Reading an antibody interface swap by swap

The target is a stress-response A/B barrel domain-containing protein: MVEHVVLFKWKDDASAEAIEEVGRSIIALKDKVPGIIDLAYGEDFTKTRSQGFTHTLVVRMANKETVAFYDSHPEHVKVVTQIRLILDKILAMDIETPRHLPN

The starting binder is an antibody Fv: VH: EVQLVQSGAEVKKPGESLKISCKGSGYGFTFLDIGWVRQMPGKGLEWMGIIIPEKNMIRYSPSFQGQVTISADKSITTAYLQWSSLKASDTAMYYCARGINERSSLSFGLWGQGTLVTVSS VL: DIVMTQTPLSSPVTLGQPASISCRSSQSLDPIDGHEGLSWLQQRPGQPPRLLIYEISKRASGVPDRFSGSGAGTDFTLKISRVEAEDVGVYYCMQTYIAPFTFGGGTKVEIK

In silico complex, binder last:
Amino acid sequence: MVEHVVLFKWKDDASAEAIEEVGRSIIALKDKVPGIIDLAYGEDFTKTRSQGFTHTLVVRMANKETVAFYDSHPEHVKVVTQIRLILDKILAMDIETPRHLPN
Amino acid sequence: EVQLVQSGAEVKKPGESLKISCKGSGYGFTFLDIGWVRQMPGKGLEWMGIIIPEKNMIRYSPSFQGQVTISADKSITTAYLQWSSLKASDTAMYYCARGINERSSLSFGLWGQGTLVTVSS
Amino acid sequence: DIVMTQTPLSSPVTLGQPASISCRSSQSLDPIDGHEGLSWLQQRPGQPPRLLIYEISKRASGVPDRFSGSGAGTDFTLKISRVEAEDVGVYYCMQTYIAPFTFGGGTKVEIK
Repeated sequence: MVEHVVLFKWKDDASAEAIEEVGRSIIALKDKVPGIIDLAYGEDFTKTRSQGFTHTLVVRMANKETVAFYDSHPEHVKVVTQIRLILDKILAMDIETPRHLPN
Repeated sequence: EVQLVQSGAEVKKPGESLKISCKGSGYGFTFLDIGWVRQMPGKGLEWMGIIIPEKNMIRYSPSFQGQVTISADKSITTAYLQWSSLKASDTAMYYCARGINERSSLSFGLWGQGTLVTVSS
Repeated sequence: DIVMTQTPLSSPVTLGQPASISCRSSQSLDPIDGHEGLSWLQQRPGQPPRLLIYEISKRASGVPDRFSGSGAGTDFTLKISRVEAEDVGVYYCMQTYIAPFTFGGGTKVEIK
């Protein structure tokens, strides 16, 4: 199991409309890229320990091969293009976890 | 063969308006992201901004924000660059460019021939 | 904004000899998604820019294999293995990692 974690800070001069459009495009990836088990995207609500990052994406995928497929997928590349237009800074990590217990 | 065809050279006076065009043509042309680039006489290249027609999303370089307007008409695969009031310092060559394909849409592989804009009194 | 610093400013080269052009970014261009936002453009005298290399090392269609790109992080290189007369012009690096997209100052390649 892989957790793909991304933190974003958007440019101060990016419009609220552009930020929302990028957010919608990120969320839509769940239905456009095969192999995504789960996807969550949202704005940080605690704000005091974020080091200036404002938004987080978490994508759950089966294995490292699925991460490579996701990264190169045309729908993901389209969304990255939009991100690059408004991005200030980004931090990304990929972790491999053992199969977790069901609830 | 796909190409970007820009409107012809312009000679204008300060204070006049201008709208120049960049039309995609050829069999199989896809209206991907269109960027605008300025080259002042004898100078390097400057990115002015980009439009993503599919999303109607526009991003200007801060140096050009409020100085020009970028727009597009998807029905005729045409992007536009316009000034409401030209200055002599707007004298330059203006290029439009499109990405290679959907996967490399910010790798500008297709360039228009350029539109020379001359602004003088 | 990401500043692209390009060296040398001028590269006079004997025909058939190699040329090497360097580009340094003010911050890392390490990719978000495996797609590198670093390109090399050629502008021959009197012509529009032409894409040579994209995503650091990928050769654009119709570009001869004497052109190669390499690099990572903040340091990038364009090499011409054997300069030909048609290679005269100005070469630019361009980052499209984060807007505003920016160019290097250009390197003039000429035959001496």

The site is largely helical. The antibody's loops meet the target's stretch from P74 to I90 and reach across to D13 and E21. Binder residues are marked HC (heavy chain) or LC (light chain) and numbered sequentially along each chain; unmarked residues are the target's. Every structure and binding outcome here is computed, not measured.

1. LC T96 grazes R84, and LC I98 rests against L87. How should a mutant with LC T96->I and LC I98->L rank against the starting design? Prediction: level with it, so the start remains the running best. Both positions keep their contacts, suggesting that either aliphatic shape suits L87.

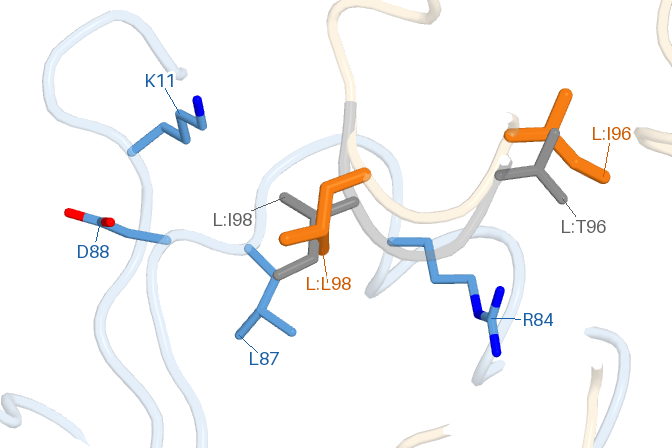
LC T96->I and LC I98->L near R84 and L87, with old side chains gray, new ones orange and target residues blue. The close-ups each come from a single predicted structure, whose polar contacts are dashed; the text follows the consensus of the predictions, so the two can differ.

2. HC E102 forms a salt bridge with K78, and HC R103 lies against P74. How do HC E102->V and HC R103->G alter recognition? Prediction: recognition is essentially unchanged, and neither swap is kept. Those contacts disappear, so they may be dispensable, although a new hydrogen bond from LC H35 to the D71 backbone could compensate.

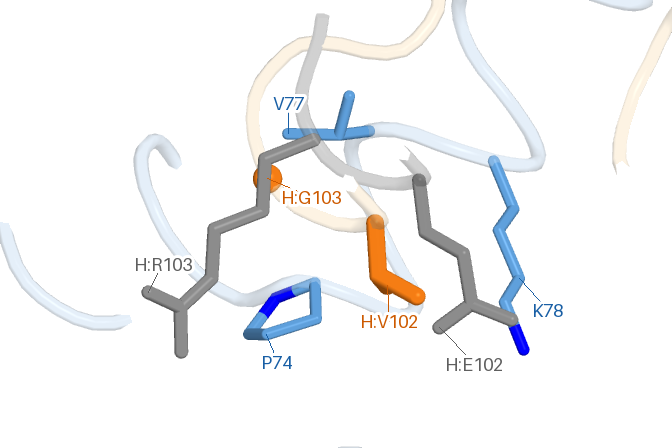
HC E102->V and HC R103->G beside P74, V77 and K78.

3. HC K55 pairs with E21 and touches Q82, while LC F101 presses on L85. Do HC K55->L and LC F101->Q strengthen or weaken the complex? Prediction: they weaken it and are dropped. Leucine touches E21 and Q82 without a salt bridge, and glutamine scarcely reaches L85. Either loss could be responsible.

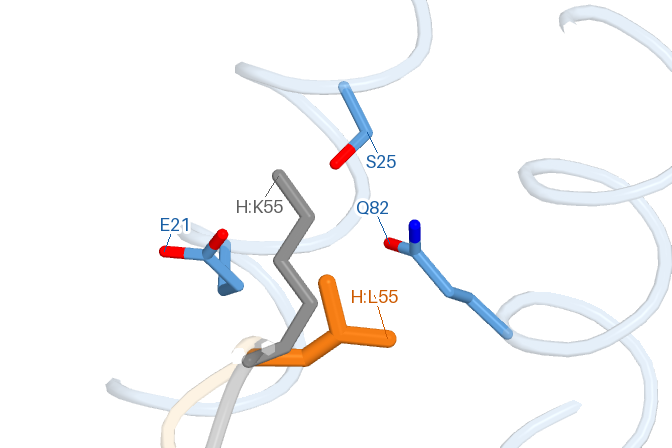
HC K55->L beside E21, S25 and Q82.

4. LC D33 touches V80 and forms a salt bridge with R84; LC H35 touches V77 and hydrogen-bonds to R84 through its own backbone. Would LC D33->S and LC H35->Q hurt binding? Prediction: no, they should help, and this mutant becomes the running best. Glutamine preserves the histidine's contacts, while serine trades the salt bridge for hydrogen bonds to D71 and H76. A neutral hydroxyl plausibly suits acidic D71 better than a carboxylate does, though neither swap is tested alone.

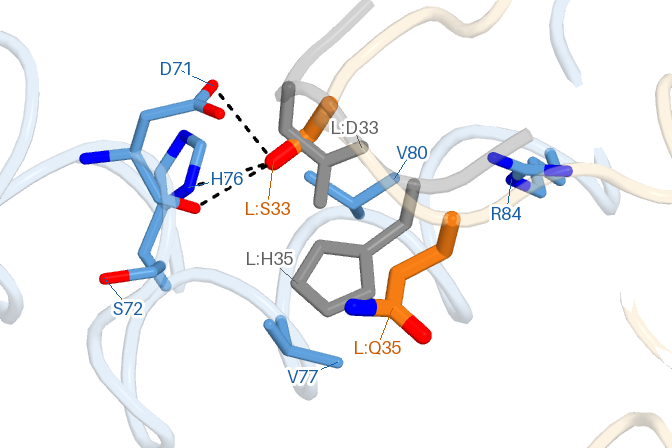
LC D33->S and LC H35->Q among D71, H76, V77, V80 and R84.

5. HC L106 lies against T81 and R84. LC A99 touches L85, and its backbone hydrogen-bonds to K11 and R84. Would you expect HC L106->T and LC A99->K to help engagement? Prediction: no, they should hinder it severely, and both are discarded. The model cannot place this mutant reliably, so lost hydrophobic contact and a lysine crowded near positive K11 are only possible explanations.

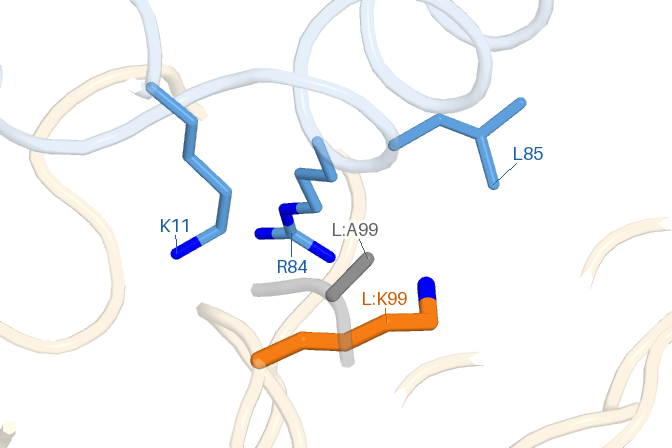
LC A99->K near K11, R84 and L85.

6. HC R103 now hydrogen-bonds to the S72 backbone as well as touching P74. Which binds more tightly, the HC R103->Y mutant or the running best? Prediction: neither, so arginine stays. Tyrosine keeps the P74 contact without the hydrogen bond, which apparently contributes little.

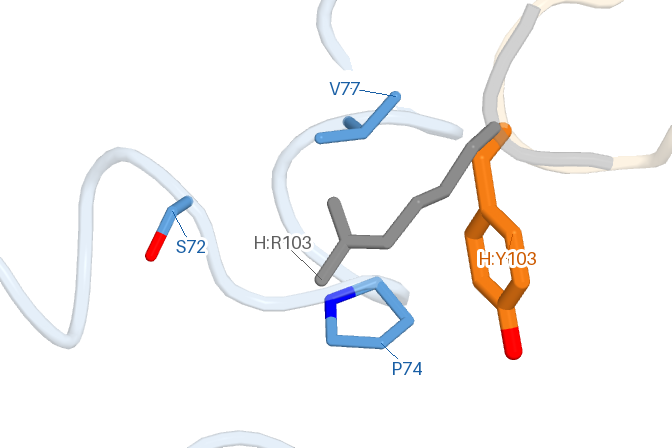
HC R103->Y beside S72, P74 and V77.

7. HC L106 contacts T81 and R84, and LC I32 contacts V80 and R84. Where should HC L106->W with LC I32->R rank in binding? Prediction: far below the running best, which stands. No trustworthy complex emerges to explain why. Tryptophan may be too bulky, or arginine may be unwelcome beside nonpolar V80 and positive R84.

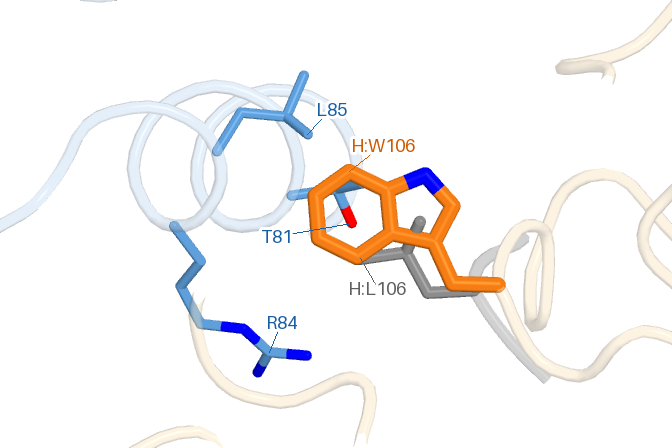
HC L106->W near T81, R84 and L85.

8. HC R103 still meets S72 and P74. How does HC R103->F alter recognition? Prediction: it stays about the same, and the swap is left behind. Phenylalanine rests on P74 as tyrosine does, suggesting that this position needs no charge.

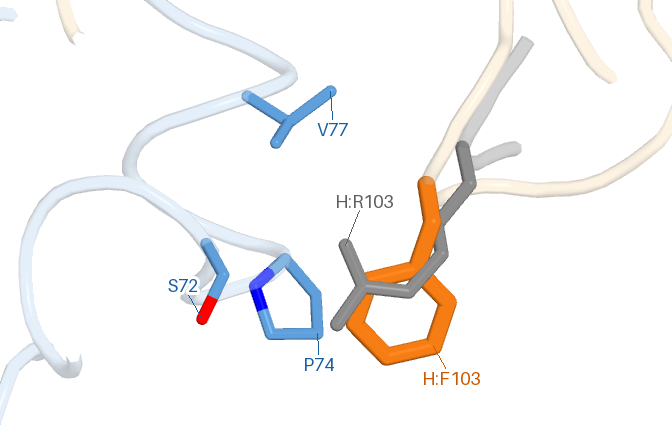
HC R103->F beside S72, P74 and V77.

9. HC S105 hydrogen-bonds to T81, while LC Q35 touches V77 and holds R84 with its backbone. Do HC S105->L and LC Q35->N strengthen or weaken the complex? Prediction: they do neither and are not kept. Leucine meets V77 and K78, and asparagine retains only the backbone bond. K78 switches its salt bridge from HC E102 to HC E54, so gains and losses may cancel.

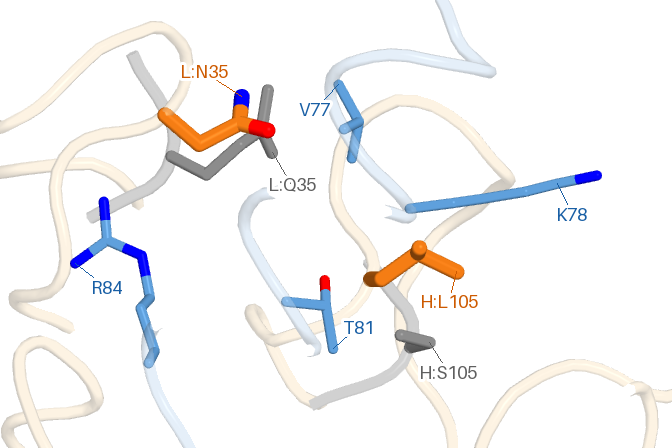
HC S105->L and LC Q35->N among V77, K78, T81 and R84.

10. HC R59 forms a salt bridge with D13, touches L85 and hydrogen-bonds to the L85 backbone. Would HC R59->L hurt binding? Prediction: yes, badly, so arginine stays. Leucine still touches L85 but makes neither polar contact, and LC I98 loses L87. The arginine probably anchors this edge in a way that nonpolar contact cannot.

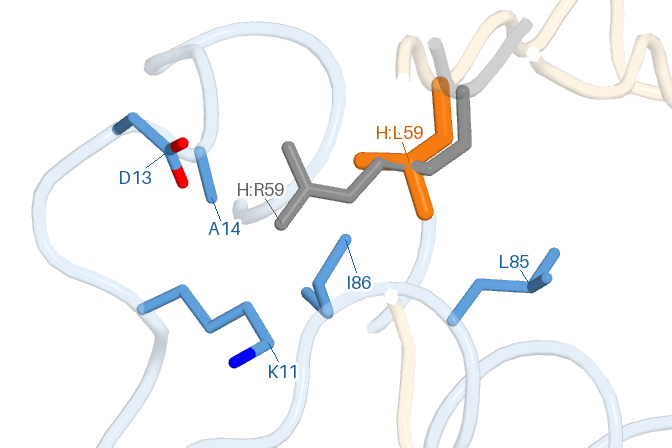
HC R59->L near K11, D13 and L85.

11. LC F101 sits against L85. Would you expect LC F101->V to help engagement? Prediction: no, it should hinder it, and phenylalanine is retained. Valine makes no lasting contact with the target. It is hydrophobic but presumably too short, echoing the loss of reach with glutamine here.

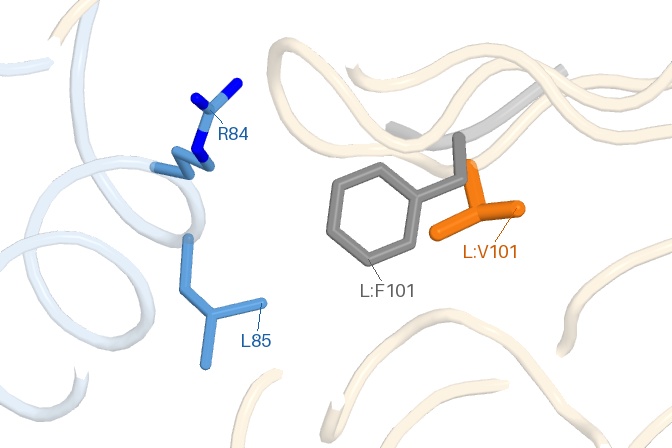
LC F101->V near R84 and L85.

12. LC I98 leans on L87. Compare the LC I98->K mutant with the running best: which binds more tightly? Prediction: the mutant, which becomes the running best. Lysine keeps the L87 contact and adds a salt bridge with D88 and a hydrogen bond to its backbone. Its hydrocarbon stem seems to do the work of isoleucine or leucine, while its charged tip finds an extra partner.

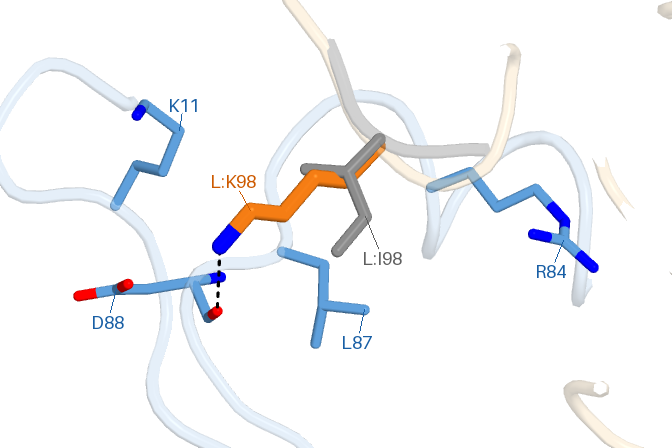
LC I98->K beside L87 and D88.

13. HC R103 meets S72 and P74; LC A99 touches L85 and bonds backbone to backbone with R84. How should HC R103->A with LC A99->D rank in binding? Prediction: far below the running best, so both are dropped. Alanine only brushes V77, aspartate gains a salt bridge with K11, and HC R59 ends up near that same positive charge. The earlier tolerance at HC 103 casts suspicion on the aspartate, perhaps through the cost of burying a charge, but the pair leaves this unproven.

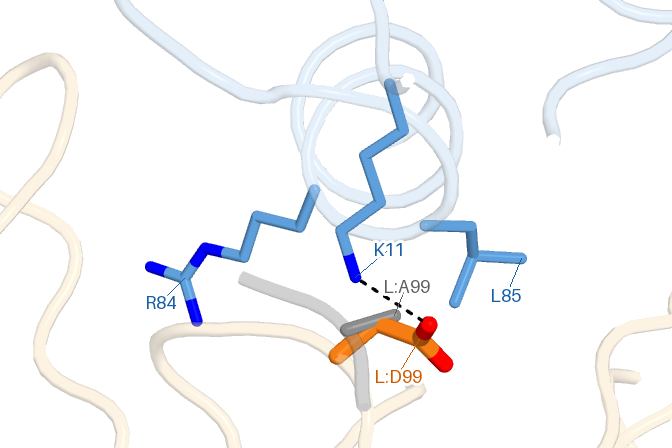
LC A99->D near K11, R84 and L85.

14. LC I32 contacts V80, R84 and I90, and LC Q35 contacts V77 and R84. How do LC I32->V and LC Q35->L alter recognition? Prediction: recognition worsens, and neither is kept. Valine meets I90 and A92, while leucine takes over contact with V80 and R84. Hydrogen bonds from LC S33 to H76 and LC Y97 to R84 vanish, suggesting that the light-chain loops sit less well.

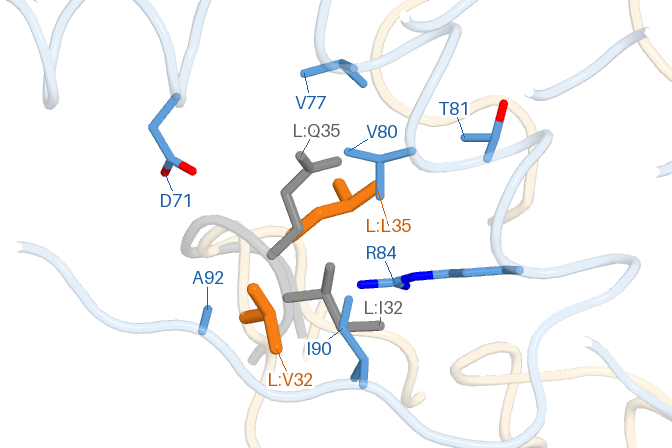
LC I32->V and LC Q35->L among V77, V80, R84, I90 and A92.

15. HC D33 hardly reaches T81. Would HC D33->F hurt binding? Prediction: no, it should help, and the swap is carried forward. The ring settles against T81, although HC S105 loses its hydrogen bond there. Covering the threonine with a nonpolar surface is likely worth more than leaving a charge beside it.

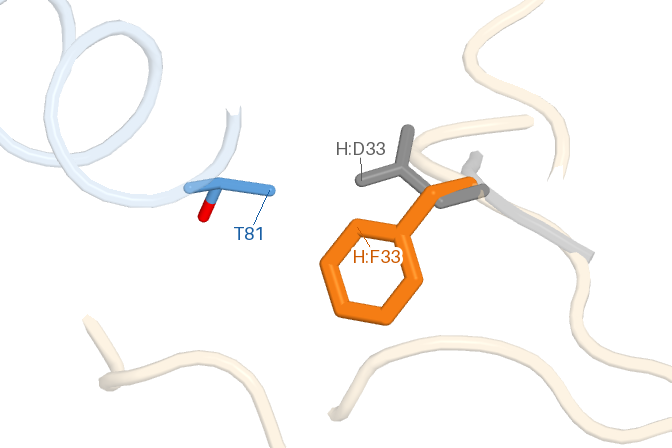
HC D33->F beside T81.

The overall best design combines HC D33->F, LC D33->S, LC H35->Q and LC I98->K. It is predicted to bind far better than the start, with a confidently modelled interface.

Its sequence is: VH: EVQLVQSGAEVKKPGESLKISCKGSGYGFTFLFIGWVRQMPGKGLEWMGIIIPEKNMIRYSPSFQGQVTISADKSITTAYLQWSSLKASDTAMYYCARGINERSSLSFGLWGQGTLVTVSS VL: DIVMTQTPLSSPVTLGQPASISCRSSQSLDPISGQEGLSWLQQRPGQPPRLLIYEISKRASGVPDRFSGSGAGTDFTLKISRVEAEDVGVYYCMQTYKAPFTFGGGTKVEIK

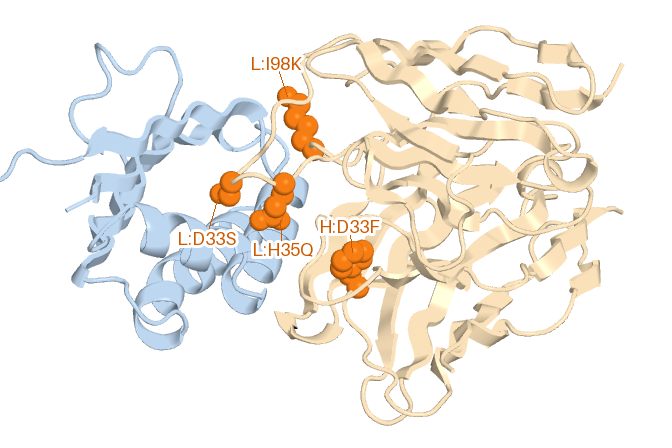
The whole final complex, with the target pale blue, the binder pale orange and side chains that differ from the start as orange spheres.

What, then, does this target want from a binder? The predictions favor hydrophobic cover over V80, T81 and L85: LC I32 at V80, HC F33 and HC L106 at T81, and HC I50, HC I52, HC M57 and aromatic LC F101 around L85. Light-chain backbone groups hold R84, including that of the small LC A99. Around this core, they favor arginine at HC 59 for D13, lysine at LC 98 for D88, and the neutral polar pair LC S33 and LC Q35 near D71 and H76.

HC 102, HC 103 and HC 105 appear more permissive. The predictions argue against removing the charge of HC R59 or shortening LC F101. Less certainly, because the evidence comes from paired swaps, they also discourage a charge at LC 99, resizing HC L106, replacing LC I32, and leucine at HC 55 or LC 35.